# Nanobody substitutions at a bL12 domain protein

A single phenylalanine is the only aromatic residue in a site otherwise made of alanine-rich helices, small hydrophobic groups and a few charged or polar side chains. The site belongs to a large ribosomal subunit protein bL12 C-terminal domain-containing protein, and the binder is a 117-residue nanobody. All structures and outcomes here are computed predictions, with no measurement behind them.

Target sequence: MEAQYFELICDEPPYSVVLTAMGARRVDVWQALRRLTGLSLWRSKELTRHLPVTIFDDVARETADAAVAVLQAAGAGAERREGPPRLLGAQREPTA

Starting nanobody: QVQLQESGGGLVQAGGSLRLSCAASGSIDDNYIEGWYRQAPGKQRELVAVIHDGIIYEADSVKGRFTISRDNAKNTVYLQMDSLRPEDTAVYYCNALNFTPDDKSYWGQGTQVTVSS

Predicted structure:
Amino acid sequence: MEAQYFELICDEPPYSVVLTAMGARRVDVWQALRRLTGLSLWRSKELTRHLPVTIFDDVARETADAAVAVLQAAGAGAERREGPPRLLGAQREPTA
Amino acid sequence: QVQLQESGGGLVQAGGSLRLSCAASGSIDDNYIEGWYRQAPGKQRELVAVIHDGIIYEADSVKGRFTISRDNAKNTVYLQMDSLRPEDTAVYYCNALNFTPDDKSYWGQGTQVTVSS
Repeated sequence: MEAQYFELICDEPPYSVVLTAMGARRVDVWQALRRLTGLSLWRSKELTRHLPVTIFDDVARETADAAVAVLQAAGAGAERREGPPRLLGAQREPTA
Repeated sequence: QVQLQESGGGLVQAGGSLRLSCAASGSIDDNYIEGWYRQAPGKQRELVAVIHDGIIYEADSVKGRFTISRDNAKNTVYLQMDSLRPEDTAVYYCNALNFTPDDKSYWGQGTQVTVSS
């Protein structure tokens, strides 16, 4: 219990990926979102109607950085956001 | 299940070149983001380059010097590293990420790159 609980507390905080802007290449961004999320193209378009929007939640830093990199390469504005340190059983809320 | 094997690291003089290879065993489809990260002593592991379904990102610190590529027939991702600098010294890790509901992530064991001045 103590060792496992300690590992959870000492881990990096959870991260999220936030899409902040579409840029000029909207179709490229929707396709990137579809491939990253597994959503249909229609739902990927819906996801982008109101920005900023959280694309991924509760992910590792490296995972968040990779997703941001793909979205930025597609022409979007995107960023990694840091959450509070994880606690045993804690659940992350989406951020806007 | 994916297993990753890295090779190509070593000691090189500043200005030199190295090519890192990451051979994947198992199924890689177009949902994976494949890439290279590096970790210098005392620093967090940082993204160097990714490739995803033809989309390429190379970090600003290495852009123009490092090139990521993929050979689909060999199921292998490469990092060509040119014009190496001492600040590129780090352990380099290859990685394959899948953002499906299970958030699967696979890492190689790392290969040391040391650039002498």

Residues are numbered sequentially along each chain, without an antibody numbering scheme. Each step makes substitutions in the reference, the best design so far.

In the starting model, the binder's framework meets target Arg61, Glu62 and Asp65. Binder Ile33 in CDR1 lies on target Leu36 and Val70, Asp53 in CDR2 forms a salt bridge with target Arg35, and Phe99 in CDR3 rests against target Leu36, Phe56, Thr63 and Ala67.

## 1. Positions 50 and 57

Introducing valine 50 to tyrosine and tyrosine 57 to phenylalanine sharply lowers predicted affinity. In the reference, these CDR2 residues face a target helix: Val50 grazes Ala66, Ala69 and Val70, and Tyr57 lies on Ala69. The variant has no reliable pose. A ring at position 50 may crowd the helix, although the substitutions are not separated.

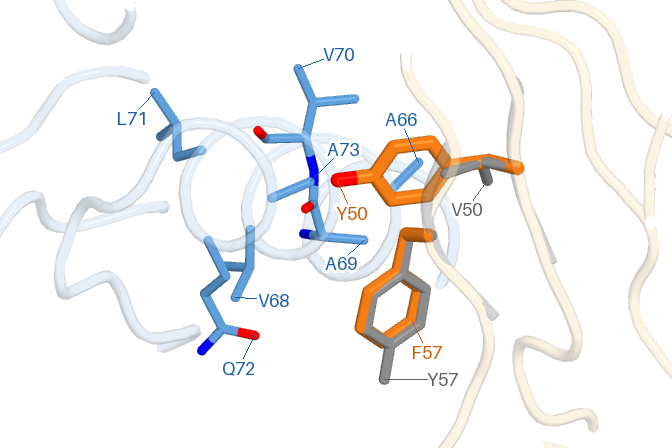
Valine 50 to tyrosine and tyrosine 57 to phenylalanine, laid onto the reference pose near target Ala66, Ala69 and Val70, with old side chains gray, new ones orange and target residues blue. Only one of the repeated predictions is pictured each time, with dashes for its possible hydrogen bonds; the description keeps to bonds found in a majority of the models.

## 2. Positions 30, 99 and 103

Changing aspartate 30 to asparagine, phenylalanine 99 to tyrosine and aspartate 103 to arginine spares predicted affinity. Tyr99 stays against target Leu36, Phe56 and Thr63, trading the Ala67 contact for a hydrogen bond to the Thr63 backbone. Binder Arg103 bonds to the backbone of target Asp57, while position 30 in CDR1 remains uninvolved. The added bonds bring no net gain, and the reference stands.

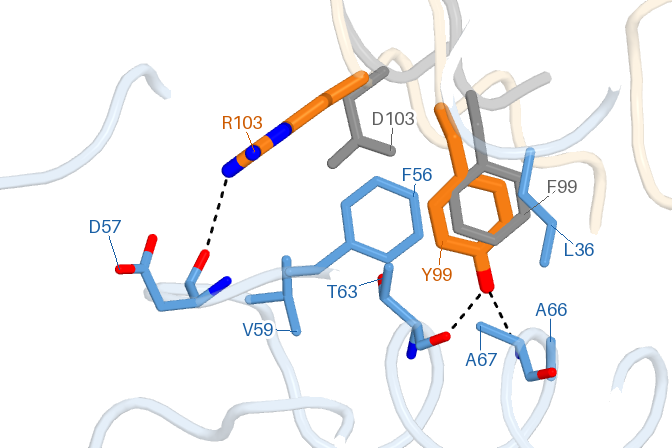
Phenylalanine 99 to tyrosine and aspartate 103 to arginine, with target Leu36, Phe56, Asp57 and Thr63.

## 3. Positions 52 and 99

Applied to the reference, histidine 52 to aspartate and phenylalanine 99 to asparagine strongly disfavor predicted binding. His52 in CDR2 normally covers target Val70, and Phe99 covers the patch around target Leu36 and Phe56. The model cannot place the variant with confidence. Short polar side chains are probably poor partners for these hydrophobic surfaces.

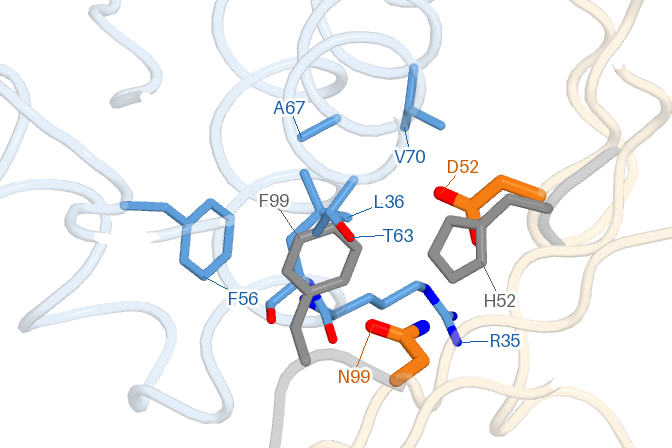
Histidine 52 to aspartate and phenylalanine 99 to asparagine, laid onto the reference pose near target Leu36, Phe56 and Val70.

## 4. Positions 31 and 99

The pairing of asparagine 31 to phenylalanine and phenylalanine 99 to glutamate greatly impairs modelled binding. No dependable pose emerges. Asn31 in CDR1 only brushes target Arg35 in the reference, so the likelier cause is a charge at position 99, which would be costly to bury against target Leu36 and Phe56.

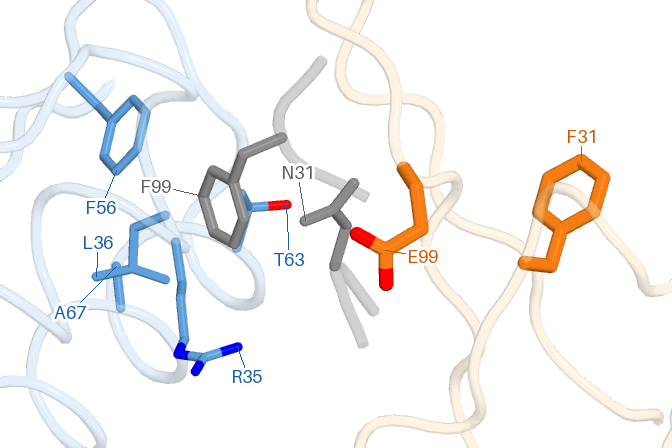
Asparagine 31 to phenylalanine and phenylalanine 99 to glutamate, laid onto the reference pose near target Arg35, Leu36 and Phe56.

## 5. Positions 52 and 99

With histidine 52 to lysine and phenylalanine 99 to leucine, predicted binding improves. Lys52 lies against target Arg35 instead of Val70, and the smaller Leu99 keeps hydrophobic contact with target Leu36 and Phe56. Binder Ile55 also gains contact with target Ala32, and binder Leu97 with target Glu62. The benefit may come from this redistributed packing, and both substitutions enter the reference.

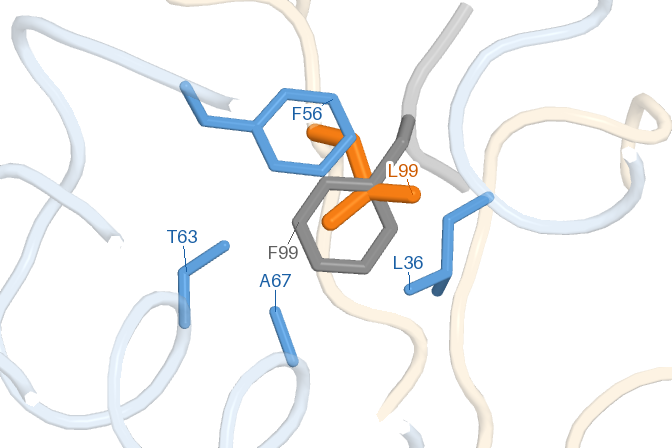
Phenylalanine 99 to leucine, with target Leu36, Phe56, Thr63 and Ala67.

## 6. Positions 97 and 100

According to the structural model, leucine 97 to glycine with threonine 100 to alanine increases binding. In CDR3, Leu97 presses on target Glu62 and Thr63, whereas Gly97 only skims Thr63. Ala100 comes just within reach of target Asp58 and Val59, where threonine has no stable contact.

The pose shifts, and binder Lys52 gains a hydrogen bond to the target Arg35 backbone and contact with Leu36. Binder Ile33 leaves target Leu36 and Val70, and binder Arg45 loses its backbone bond to target Arg61. Removing bulk may let the nanobody settle differently. Both substitutions are kept.

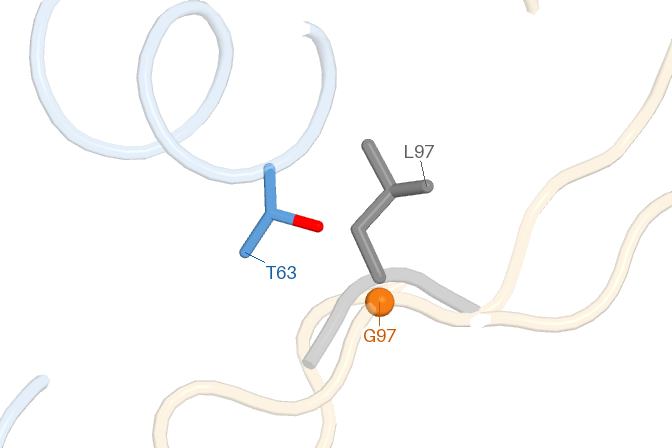
Leucine 97 to glycine beside target Thr63, with the old binder laid onto the new pose.

## 7. Positions 52 and 98

Introducing lysine 52 to leucine and asparagine 98 to aspartate lowers predicted affinity by a large margin. The pose moves, placing Leu52 on target Leu41 and Trp42, away from Arg35 and Leu36. Binder Asp53 and Ile55 also lose interactions with target Arg35, and position 98 in CDR3 loses its faint contact with target Val59 and Thr63. Weaker anchoring at Arg35 plausibly contributes.

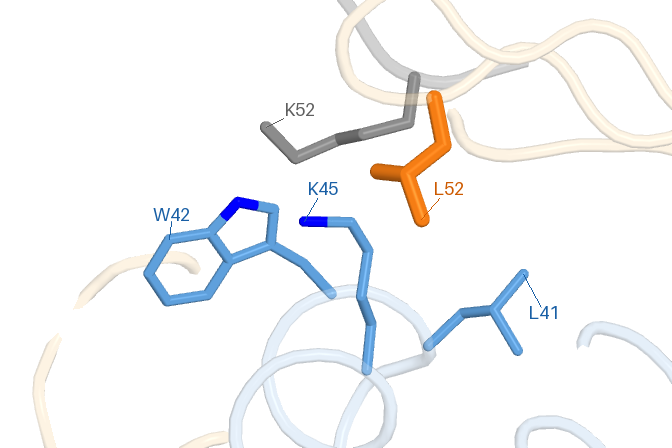
Lysine 52 to leucine near target Leu41, Trp42 and Lys45, with the old binder laid onto the new pose.

## 8. Positions 53, 97 and 100

The combination of aspartate 53 to tyrosine, glycine 97 to asparagine and alanine 100 to glutamine severely compromises predicted affinity. The variant's placement is uncertain. Tyrosine cannot replace the salt bridge to target Arg35, and the other substitutions add bulk near target Thr63, Asp58 and Val59. Any of the three could be responsible.

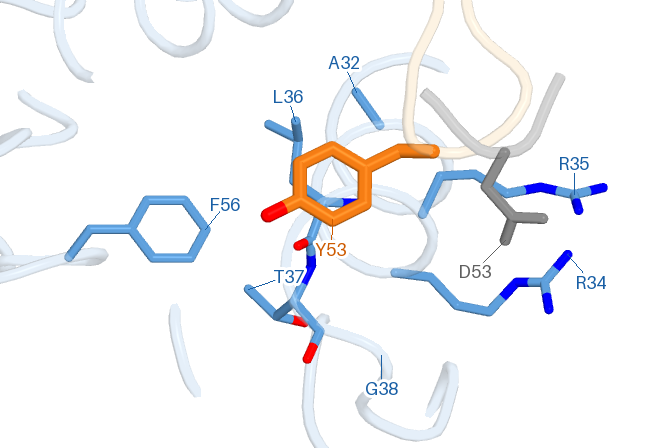
Aspartate 53 to tyrosine, laid onto the reference pose near target Arg35 and Leu36.

## 9. Positions 57, 99 and 105

Applied together, tyrosine 57 to phenylalanine, leucine 99 to serine and serine 105 to tyrosine strongly disfavor modelled binding. The prediction gives no trustworthy pose. Serine probably cannot replace leucine's packing on target Phe56 and Thr63. Position 57 also loses its hydroxyl beside target Ala69 and Val70, and position 105 in CDR3 gains a ring near target Ala60 and Thr63.

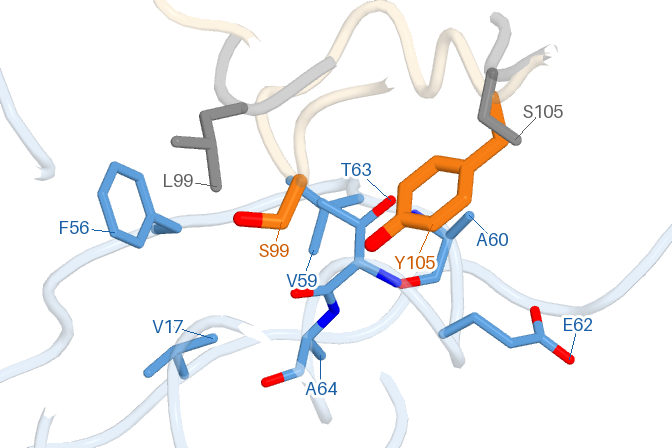
Leucine 99 to serine and serine 105 to tyrosine, laid onto the reference pose near target Phe56, Ala60 and Thr63.

## 10. Positions 95 and 97

Pairing asparagine 95 to glycine with glycine 97 to serine impairs predicted binding. Position 95 in CDR3 has no stable target contact in either form, while Ser97 now presses on target Thr63. The pose shifts: binder Ile33 gains target Leu36, Ala67 and Val70, but binder Lys52 and Asp53 lose hydrogen bonds with target Arg35. Even a small side chain at 97 may displace the binder, although Gly95 could also loosen the loop.

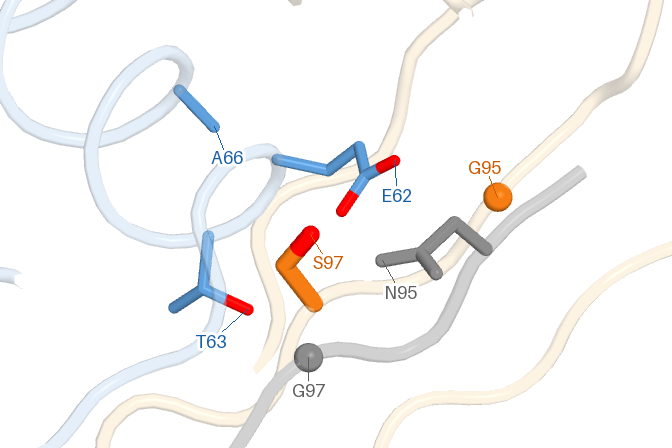
Asparagine 95 to glycine and glycine 97 to serine, with target Glu62, Thr63 and Ala66.

## 11. Positions 53, 97 and 105

With aspartate 53 to asparagine, glycine 97 to alanine and serine 105 to threonine, predicted binding weakens greatly. Asn53 still touches target Arg35 but forms neither the salt bridge nor the backbone hydrogen bond. Ala97 rests on target Thr63, which Thr105 only grazes. Because asparagine nearly matches aspartate in shape, the lost charge is a likely cause, though added bulk at 97 may share the cost.

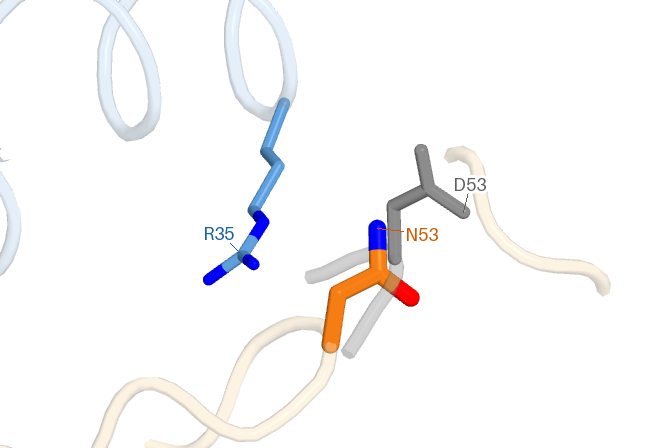
Aspartate 53 to asparagine beside target Arg35.

## 12. Positions 32, 52 and 103

According to the structural model, tyrosine 32 to tryptophan, lysine 52 to phenylalanine and aspartate 103 to isoleucine together increase binding. Phe52 gives up lysine's hydrogen bond but spans target Arg35, Leu36 and Val70. Position 32 in CDR1 still makes no lasting contact, and Ile103 only brushes target Asp58 and Val59.

In the shifted pose, binder Ile33 regains target Leu36 and Val70, and binder Gln44 meets target Arg61. Binder Asp53 loses its backbone bond to target Arg35 but keeps the salt bridge. The ring's broad hydrophobic coverage is a plausible source of the gain, but its effect is not isolated. All three substitutions are carried forward.

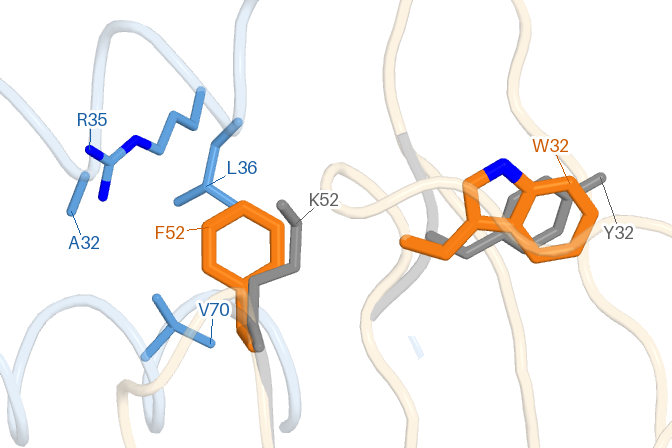
Lysine 52 to phenylalanine and tyrosine 32 to tryptophan, with target Arg35, Leu36 and Val70 and the old binder laid onto the new pose.

## 13. Positions 31, 52 and 55

Introducing asparagine 31 to glycine, phenylalanine 52 to leucine and isoleucine 55 to lysine lowers predicted affinity. Leu52 reaches only target Val70, and Lys55 in CDR2 loses isoleucine's packing on target Val70 and Ala73. Position 31 still skims target Arg35. Binder Ile33 and Val50 also lose contacts with the helix bearing Val70, suggesting that reduced hydrophobic coverage underlies the decline.

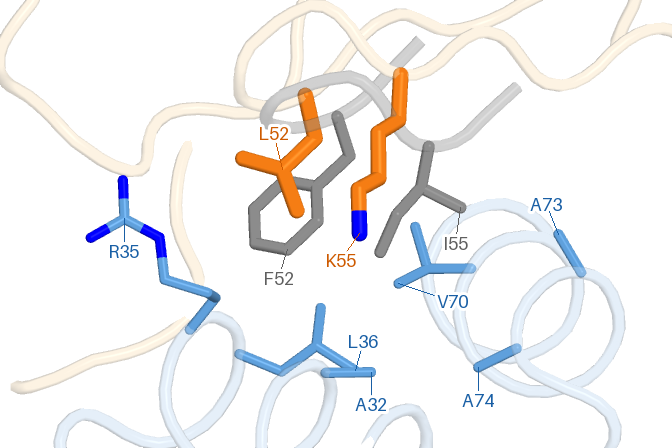
Phenylalanine 52 to leucine and isoleucine 55 to lysine, with target Arg35, Leu36, Val70 and Ala73.

## 14. Positions 50 and 100

Changing valine 50 to tryptophan and alanine 100 to isoleucine heavily compromises predicted affinity. In the reference, Val50 fits against target Ala66 and Ala100 against target Thr37. Enlarging both leaves the model without a credible pose. As in step 1, a ring at position 50 may simply lack room.

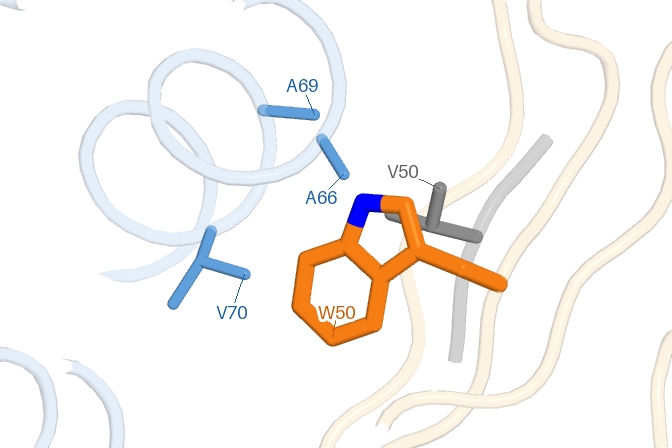
Valine 50 to tryptophan, laid onto the reference pose near target Ala66, Ala69 and Val70.

## 15. Positions 31 and 57

Applied to the reference, asparagine 31 to glutamine and tyrosine 57 to glutamine strongly disfavor predicted binding. Gln31 grazes target Arg35 as before, and Gln57 keeps target Ala69 while adding Ala73. Binder Ile33 loses target Ala66, and binder Ile55 loses target Ala73. A flat ring may suit this alanine-rich surface better than a flexible amide, but these modest changes do not explain so large a drop.

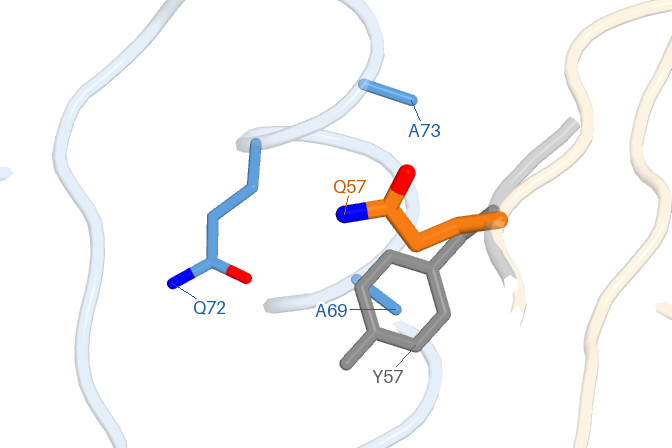
Tyrosine 57 to glutamine, with target Ala69, Gln72 and Ala73.

## 16. Positions 57 and 99

The pairing of tyrosine 57 to phenylalanine and leucine 99 to tyrosine makes little difference to modelled binding. Phe57 stays on target Ala69. Tyr99 adds target Leu36, Ala67 and a hydrogen bond to the Thr63 backbone, without net benefit, so the reference is unchanged. The tolerance of Phe57 here suggests that its companion substitutions drive the losses in steps 1 and 9.

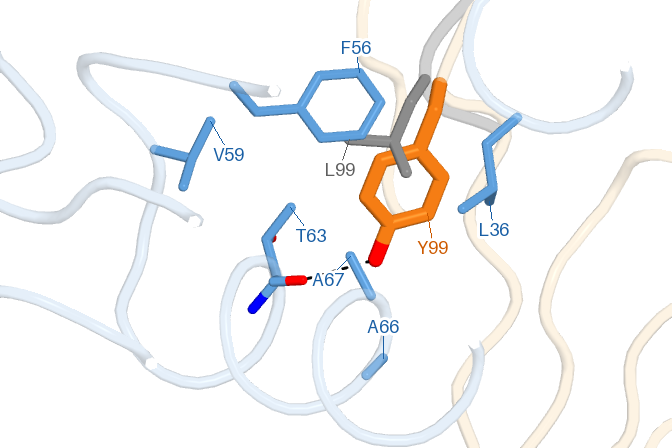
Leucine 99 to tyrosine, with target Leu36, Phe56, Thr63 and Ala67.

## 17. Positions 31, 56 and 99

With asparagine 31 to serine, isoleucine 56 to alanine and leucine 99 to threonine, predicted binding weakens. Thr99 keeps target Phe56 and bonds to the target Leu36 backbone, but no longer packs on Thr63. Ser31 loses a faint contact with target Arg35, and position 56 in CDR2 remains marginally near target Ala73. The new hydrogen bond probably cannot make up for the smaller hydrophobic surface.

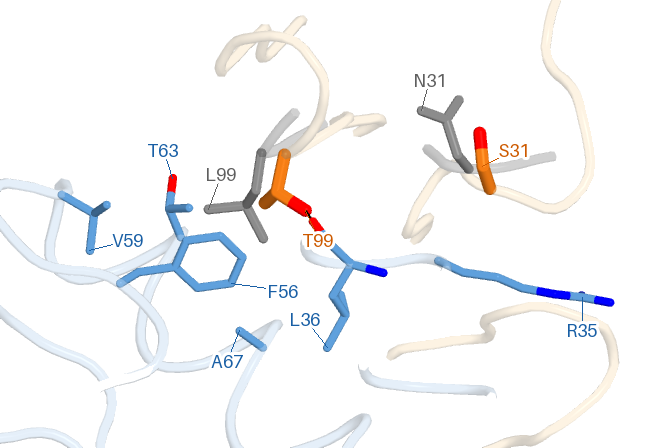
Leucine 99 to threonine and asparagine 31 to serine, with target Arg35, Leu36, Phe56 and Thr63.

## The resulting design

The best design comes from step 12 and carries Trp32, Phe52, Gly97, Leu99, Ala100 and Ile103. It is predicted to bind far better than the starting nanobody, and its interface is modelled with confidence.

Final sequence: QVQLQESGGGLVQAGGSLRLSCAASGSIDDNWIEGWYRQAPGKQRELVAVIFDGIIYEADSVKGRFTISRDNAKNTVYLQMDSLRPEDTAVYYCNAGNLAPDIKSYWGQGTQVTVSS

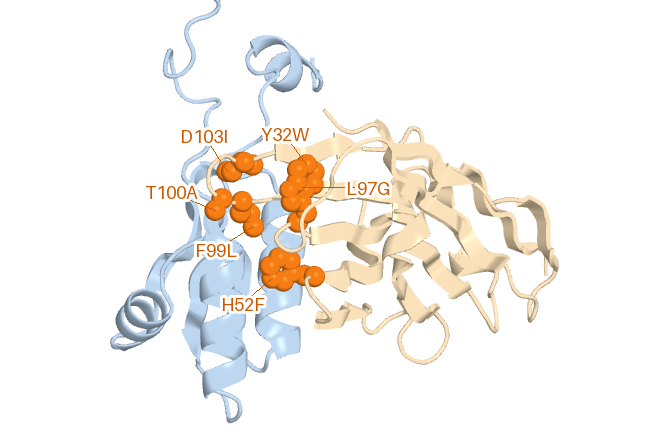
The final complex, with the target pale blue, the binder pale orange and side chains that differ from the start shown as orange spheres.

## What the target asks of a binder

The predictions favor hydrophobic coverage of target Leu36, Phe56 and Val70, with charge pairs on either side. Binder position 99 suits leucine, phenylalanine or tyrosine against target Phe56 and Thr63. Phenylalanine at 52 spans target Arg35, Leu36 and Val70, supported by isoleucines at 33 and 55, while an aromatic ring at 57 covers target Ala69.

Binder Asp53 supplies the negative charge for target Arg35. Framework Arg45 pairs with target Glu62, which binder Tyr37 and Trp107 also contact, although no step tests these framework residues. Compact side chains are favored at the remaining close contacts: valine at 50, glycine at 97 and alanine at 100.

The predictions argue against rings at 50, leucine or aspartate at 52, a neutral residue at 53, glutamine at 57, and small polar or acidic residues at 99. Extra hydrogen bonds alone bring no reliable predicted gain. Because every step combines substitutions, each of these preferences remains an inference.